# Ranking nanobody variants against ribosomal protein uS3

The target, bacterial small ribosomal subunit protein uS3: MGQKVHPIGFRLGISAEHTSKWYAEGKEYPEFLLKDLMVKDFLKKKLSQASVSKITIERPTKAAEITIHTARPGIVIGKKGEDVEILRKKVASMMELNLNNVKINIEEIRKPEINAQLVAEGIASQLERRIMYRRAMKRAVQNSMRLGVLGIKVNIAGRLNGAEIARSEWYREGRVPLHTLKAKIDYGFAEAMTTYGIIGIKTWIYSGEAEDESTQDKGK

The starting nanobody: QWQLVESGGGLVQAGGSLRLSCTASGFILSRMMNAWYRQTAGNEREWVAMINRYGRTKYAKSVKGRFTISRDNAKNTVYLQMNSLKPEDTAVYYCATFSFGRYSDGFYEYWGQGTPVTVSS

This is the structural model for those sequences.
């Protein structure tokens, strides 16, 4: 059973199935999707110090409304809004839209310790500063659980502690119902660029279905 | 099915420049982490440069300031521009890309075949 489930091919066998889906996706990009990805990448890179968890883009007719979710809105906005205005001009140019039709909204993340993306990025930053990965994982899990999440899982993969062979480790507390479609799971992914190479960090946070108001939050 | 095809290696004199290319088929490099590694005879592969999905780059100390990693998303190709080459840069250079599936715990490494670079004094 294990050999039939790709012992070595787990690293390669999934690529056969993913390759089919990726080919179709890659060859069928709409022009708006490509520009939106370029804008999100630009903003994520430019705002690397602002703890940005998510960038969403809505495109009403001939316009765009970009929402930047950040734990540090002051860094994004700047003095008297100077920095955000510069970003708006750049984004409008990249999207080939009239500047008057591009709006940037800033949404504050008040509890970064329960935001899966920011938790993952916090762990990645610690690994880049050579903090032991198990300590970083356990601290992040403990902090989220202290703030009352129902479950958190952290997965770290790569050449951990400079190991020659890449491996994956995870740590979980509470419930993380990954197979339940109605469960609201906050997912984050970050990369640590260490002196030993690349480490990937995945975080899943479950805050409860009874408190799931994601449909209202999508409205902005 | 998937491929990473490296090109651009060869012989060059010290102080010269080379540009390595790595073209992917079967996956989209801009949605993954991409890296260059190198290996000299008798040694482990060492990391040289990386670029993440957002375009953030990082370099090994030994090549910082001389090498530049970049990506052309339209061509699904990652480059390594190597300037001011030194004999100690002589190695087989490997393109690597890494997939961290969003809905799986998997970590996947994809490697090219390697392209040799020789820097003569």
């Amino acid at each position: 059973m294990g050999q039939k489930v790709h012992p070595i091919g787990f690293r390669l066998g999934i690529s056969a199935e993913h390759t089919s889906k990726w080919y179709a996706e890659g060859k069928e990009y709409p022009e708006f999707l490509l520009k939106d990805l370029m804008v999100k990448d630009f903003l994520k890179k430019k705002l690397s110090q602002a703890s940005v968890s998510k960038i969403t883009i809505e495109r009403p007719t001939k316009a765009a409304e970009i929402t930047i979710h950040t734990a540090r809105p002051g860094i994004v906005i700047g003095k008297k809004g100077e920095d955000v205005e510069i970003l708006r001009k750049k984004v409008a140019s990249m999207m080939e839209l009239n500047l008057n039709n591009v709006k940037i909204n800033i949404e504050e993340i008040r509890k970064p310790e329960i935001n899966a993306q920011l938790v993952a990025e916090g762990i990645a930053s610690q690994l880049e500063r050579r903090i032991m990965y198990r300590r970083a994982m356990k601290r992040a899990v403990q902090n989220s659980m202290r703030l009352g999440v129902l479950g958190i899982k952290v997965n770290i993969a790569g050449r951990l502690n400079g190991a020659e062979i890449a491996r994956s480790e995870w740590y979980r507390e509470g419930r993380v119902p990954l197979h339940t479609l109605k469960a609201k799971i906050d997912y984050g992914f970050a990369e640590a660029m260490t002196t030993y190479g690349i480490i990937g960090i995945k975080t899943w946070i479950y805050s409860g279905e009874a408190e799931d108001e994601s449909t209202q939050d999508k409205g902005k | 099915q998937w491929q990473l095809v490296e090109s651009g290696g060869g012989l060059v004199q010290a102080g010269g420049s080379l540009r390595l290319s790595c073209t992917a088929s079967g996956f989209i490099l801009s949605r993954m982490m991409n890296a260059w590694y190198r290996q000299t005879a008798g040694n482990e592969r060492e990391w040289v440069a990386m670029i993440n999905r957002y375009g953030r780059t990082k370099y090994a100390k030994s090549v910082k300031g001389r090498f530049t990693i970049s990506r052309d998303n339209a061509k699904n190709t990652v480059y390594l521009q190597m300037n001011s080459l030194k004999p100690e840069d002589t190695a087989v250079y490997y393109c690597a890309t890494f997939s961290f599936g969003r809905y799986s715990d998997g970590f996947y490494e994809y490697w090219g075949q390697g392209t040799p670079v020789t820097v003569s004094s």

The site centred on the target's strands and loop from Tyr187 to Lys202, flanked by helices bearing Asp41, Lys44, Lys45 and Glu128. Residues are numbered sequentially along each chain, not by an antibody scheme.

Each round made one mutation in the template, the best nanobody so far. All structures and binding effects, however plausible, were computed rather than measured.

## Round 1. Tyr108

With asparagine in place of Tyr108, the modelled complex seemed about as tightly bound. The pose shifted and this CDR3 position lost its packing against target Arg11, a contact that was apparently dispensable. The template kept tyrosine.

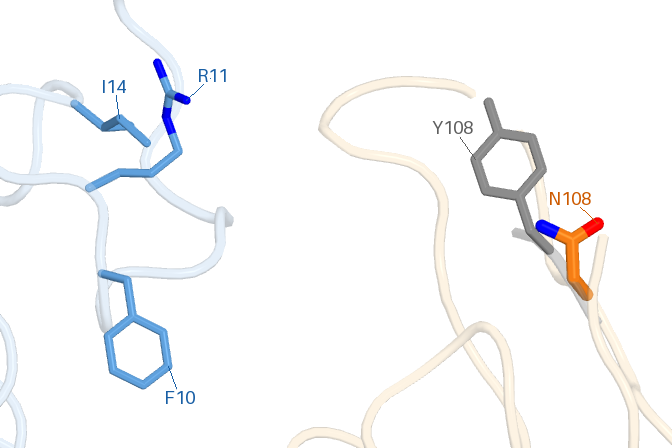
Asparagine (orange) in place of Tyr108 (gray), with target Phe10, Arg11 and Ile14 (blue). Each close-up shows one of several predicted models, with close polar atoms joined by dashes; the text follows the consensus of the predictions, so the two can differ.

## Round 2. Glu109

Relative to the template, phenylalanine in place of Glu109 was predicted to bind far worse. No reliable pose emerged. This CDR3 glutamate had only grazed target Arg159 and Ala166, so its contacts did not explain the loss.

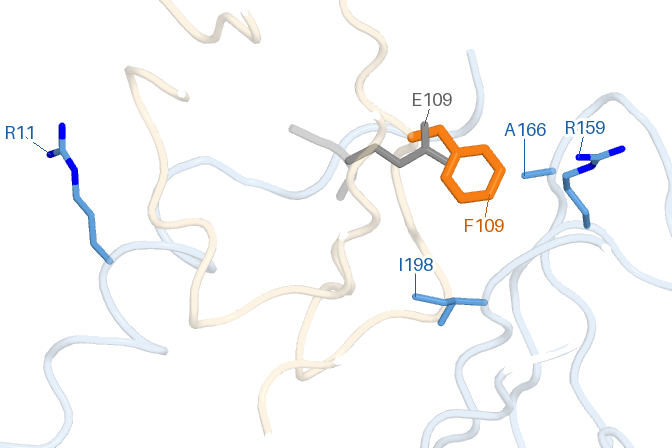
Phenylalanine in place of Glu109, with target Arg159 and Ala166.

## Round 3. Ile28

The model suggested that tyrosine in place of Ile28 scarcely affected recognition of the target. Neither CDR1 side chain made a lasting contact. A shift in pose separated binder Glu44 from the like-charged target Glu164 but took binder Arg102 off target Tyr187, changes that may have cancelled. Isoleucine stayed.

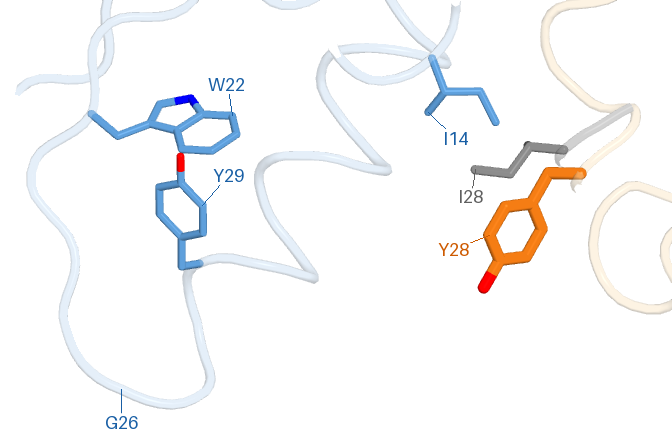
Tyrosine in place of Ile28, with target Ile14, Trp22 and Tyr29.

## Round 4. Arg56

Versus the template, the variant with histidine in place of Arg56 was predicted to be the weaker binder. This CDR2 arginine had formed a salt bridge with target Glu128 and rested against target Met193. Histidine, shorter and mostly neutral, probably could not do both, and the variant's placement was uncertain.

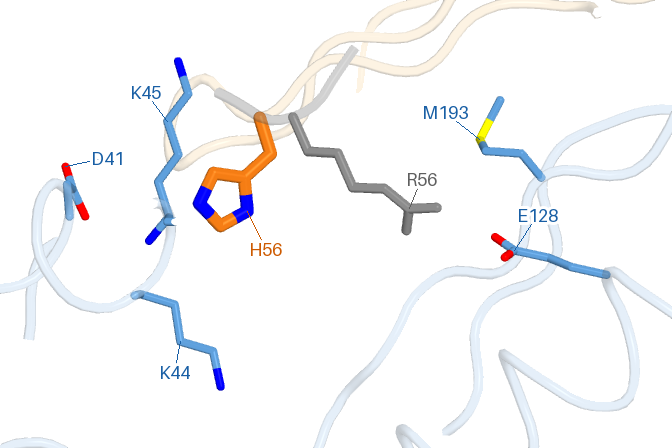
Histidine in place of Arg56, with target Glu128 and Met193.

## Round 5. Gly55

For aspartate in place of Gly55, predicted affinity improved. The CDR2 glycine had merely brushed target Lys45, whereas aspartate formed a salt bridge with it in a shifted pose. Pairing a carboxylate with this nearby positive charge likely explained the gain. The variant became the template.

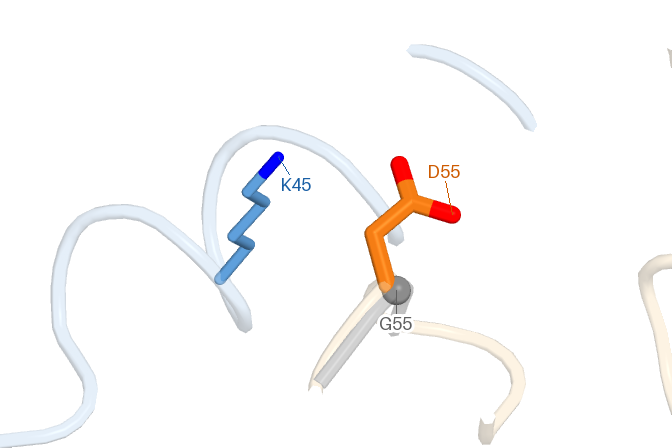
Aspartate in place of Gly55, with target Lys45 and the old binder laid onto the new pose.

## Round 6. Lys58

Where tryptophan stood in place of Lys58, computed affinity fell steeply. The CDR2 lysine had lain against target Met193 and hydrogen-bonded to its backbone. A bulky, neutral indole presumably suited that spot poorly, and no convincing complex was found.

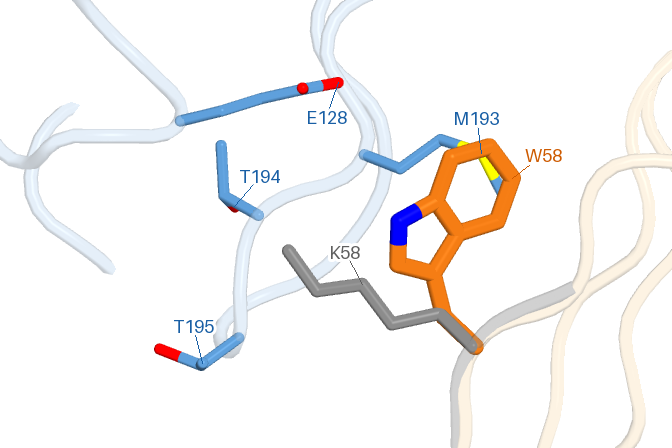
Tryptophan in place of Lys58, laid onto the earlier pose, with target Glu128 and Met193.

## Round 7. Met50

With leucine in place of Met50, the modelled complex seemed more loosely bound. The pose moved, yet this CDR2 position still touched target Met193, Gly197 and Ile198. The partners alone did not explain the loss, but branched leucine may have fitted them less snugly than flexible methionine.

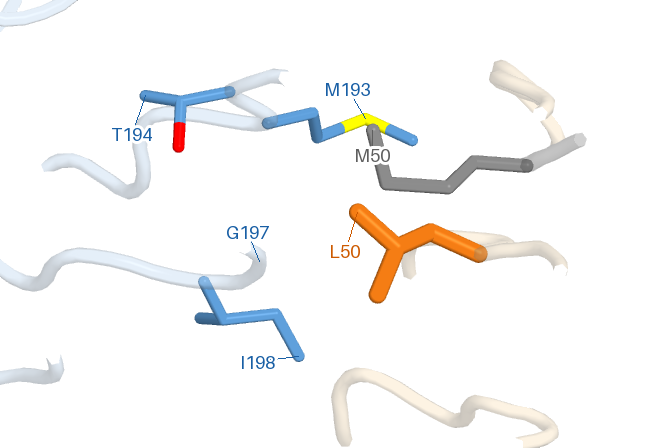
Leucine in place of Met50, with target Met193, Gly197 and Ile198.

## Round 8. Tyr54

Relative to the template, glutamate in place of Tyr54 was predicted to bind far worse. The CDR2 ring had covered target Asp41, Lys44 and Lys45, and the variant had no trustworthy pose. Despite the two lysines, this helix probably favored broad packing over another acid near its Asp41.

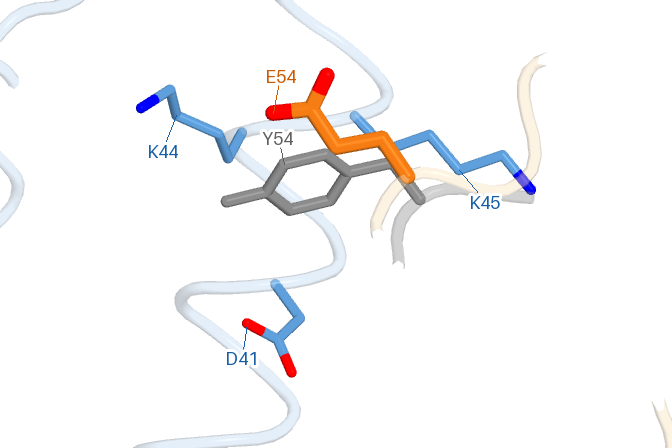
Glutamate in place of Tyr54, with target Asp41, Lys44 and Lys45.

## Round 9. Phe107

The model suggested that methionine in place of Phe107 greatly enhanced recognition of the target. The CDR3 ring had met target Gly158 and Ala166, while methionine, in a shifted pose, kept only Gly158. These contacts did not account for the gain, though a pliable chain may have let the loop settle better. This variant became the template.

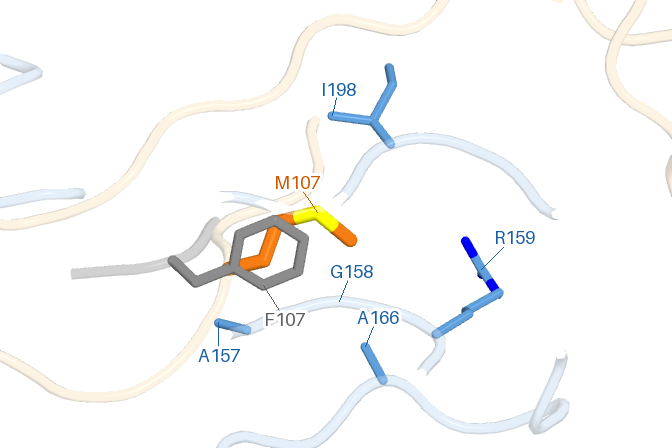
Methionine in place of Phe107, with target Gly158 and Ala166 and the old binder laid onto the new pose.

## Round 10. Arg56

Versus the template, the variant with valine in place of Arg56 was predicted to be much the weaker binder. It could not be positioned reliably. Short, uncharged valine offered no salt bridge to target Glu128 and little reach toward Met193, suggesting, as histidine had, that length and charge mattered.

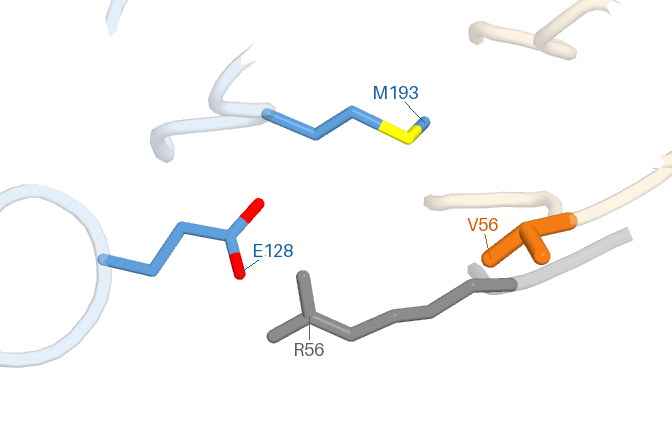
Valine in place of Arg56, with target Glu128 and Met193.

## Round 11. Glu109

For arginine in place of Glu109, predicted affinity was compromised. Both residues skimmed target Ala166, and arginine also grazed target Gln3. Binder Lys58 gained packing against target Thr195, but binder Met107 left target Gly158. Together with round 2, this hinted that glutamate supported CDR3 indirectly.

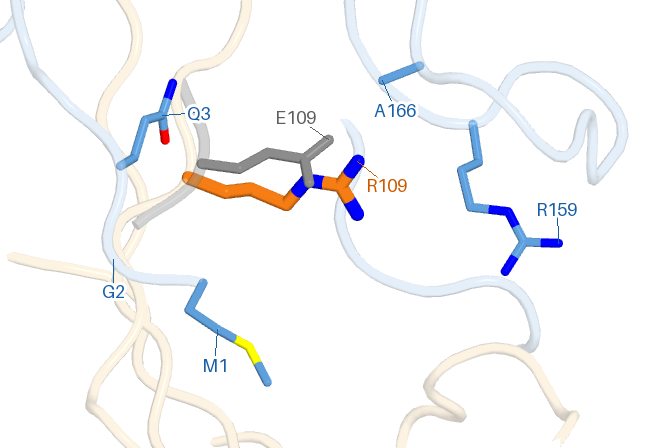
Arginine in place of Glu109, with target Gln3, Arg159 and Ala166.

## Round 12. Met50

Where phenylalanine stood in place of Met50, computed affinity slipped. Target Met193, Gly197 and Ile198 remained its partners. As with leucine, the likely difficulty was shape, since a rigid ring cannot adapt as methionine can.

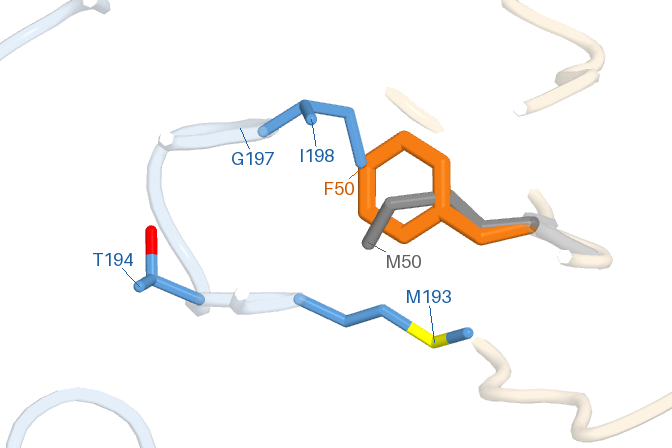
Phenylalanine in place of Met50, with target Met193, Gly197 and Ile198.

## Round 13. Ser30

With arginine in place of Ser30, the modelled complex seemed more loosely bound. The CDR1 serine had no stable partner, and arginine formed a salt bridge with target Asp41. However, the bridges from binder Arg53 to target Asp41 and binder Asp55 to target Lys45 disappeared. The new pair apparently displaced more than it supplied.

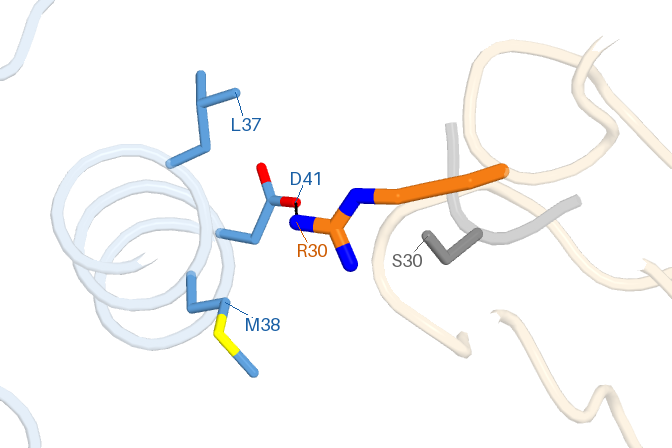
Arginine in place of Ser30, with target Leu37, Met38 and Asp41.

## Round 14. Tyr108

Relative to the template, leucine in place of Tyr108 was predicted to bind about the same. Tyrosine had by then come to lie against target His6, while leucine, in an altered pose, held no persistent contact. Packing here again seemed unimportant, and the template was unchanged.

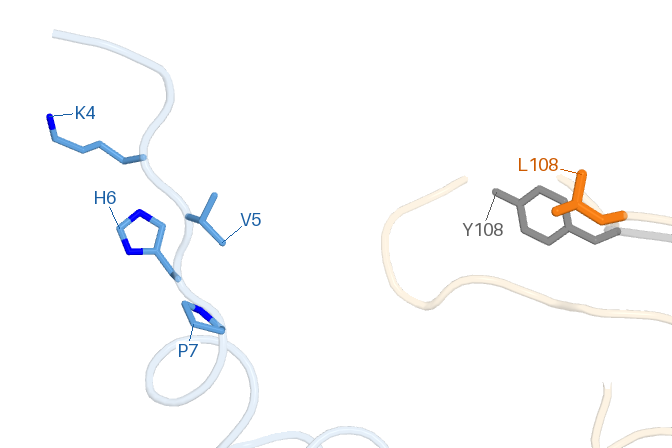
Leucine in place of Tyr108, with target Val5, His6 and Pro7.

## Round 15. Arg53

The model suggested that glutamate in place of Arg53 severely hindered recognition of the target. This CDR2 arginine had formed a salt bridge with target Asp41. Reversing the charge probably turned attraction into repulsion, and no dependable pose remained.

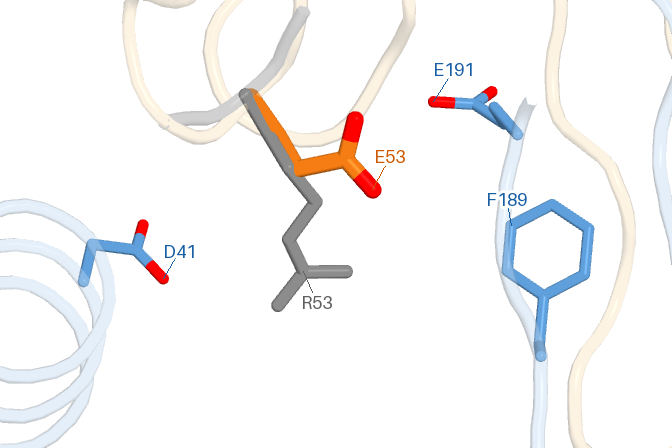
Glutamate in place of Arg53, laid onto the earlier pose, with target Asp41, Phe189 and Glu191.

## Round 16. Phe100

Versus the template, the variant with methionine in place of Phe100 was predicted to be the stronger binder. This CDR3 position kept target Phe189, Ile198 and Gly200, and exchanged Ala157 and Glu191 for Ile199.

As the pose shifted, binder Met33 moved from target Glu191 to Gly197, and binder Met50 reached target Thr194. Binder Tyr37 replaced Trp47 in hydrogen-bonding to the backbone of target Thr195, and binder Glu44 drew away from target Glu164. The gain may have reflected this wider reseating. The variant became the template.

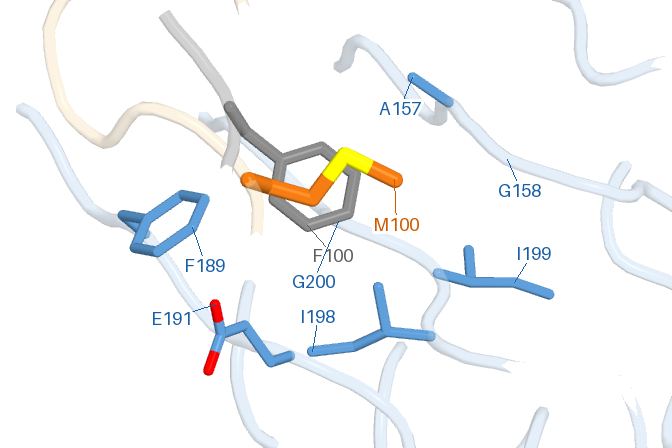
Methionine in place of Phe100, with target Phe189, Ile198, Ile199 and Gly200.

## Round 17. Met50

For phenylalanine in place of Met50 on this template, predicted affinity was badly compromised. The ring kept target Met193 but traded Thr194 for Ile198, and the pose moved. Binder Met33 left target Met193 and Gly197 for Glu191, binder Tyr37 lost its hydrogen bond, and binder Glu44 again approached target Glu164. A hydrogen bond from binder Lys58 to the backbone of target Met193 evidently did not compensate. The ring seemed to undo much of the preceding reseating.

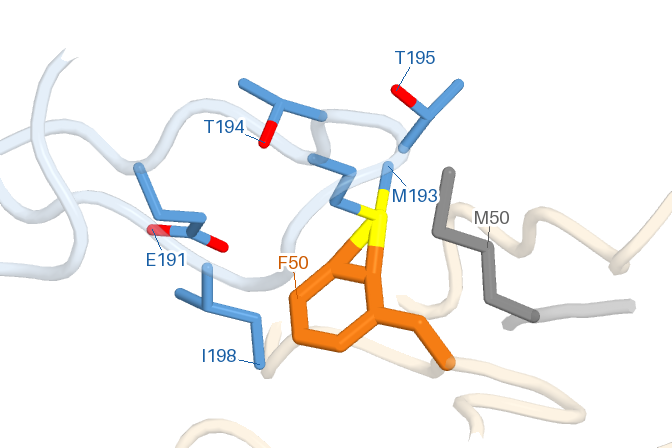
Phenylalanine in place of Met50, with target Met193, Thr194 and Ile198.

## The resulting design

The best design carried aspartate in place of Gly55 and methionine in place of both Phe100 and Phe107. It was predicted to bind far better than the start, with a confidently modelled interface.

Its sequence: QWQLVESGGGLVQAGGSLRLSCTASGFILSRMMNAWYRQTAGNEREWVAMINRYDRTKYAKSVKGRFTISRDNAKNTVYLQMNSLKPEDTAVYYCATFSMGRYSDGMYEYWGQGTPVTVSS

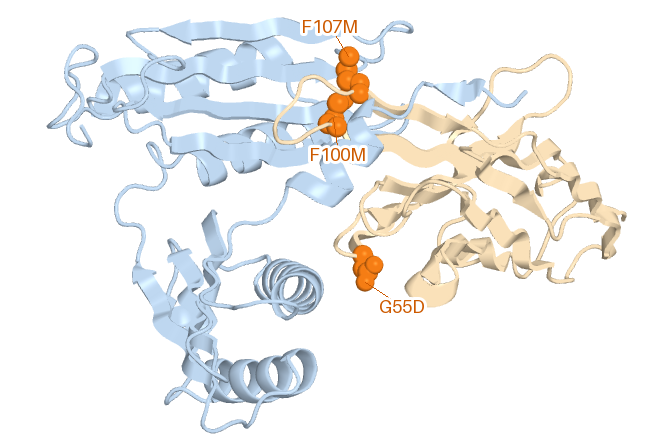
The final complex, with the target pale blue, the binder pale orange and the mutated side chains as orange spheres.

## What this target wanted

At the target's helices, the predictions favored complementary charges in CDR2: binder Arg53 for target Asp41, binder Asp55 for target Lys45, and binder Arg56 and Lys58 for target Glu128. The ring of binder Tyr54 supplied packing alongside them.

Over the target's strands and loops, they favored flexible, unbranched hydrophobic side chains: binder Met50 against target Met193, binder Met100 against target Phe189 and Ile198 to Gly200, and binder Met107 against target Ala157 and Ala166. They also favored keeping binder Glu109, for unclear reasons, while positions 28 and 108 tolerated the substitutions tried.

The predictions argued against a ring or branch at binder position 50, acids at 53 or 54, shorter neutral residues at 56, a bulky ring at 58, and an arginine at 30 that competed for an already paired target charge.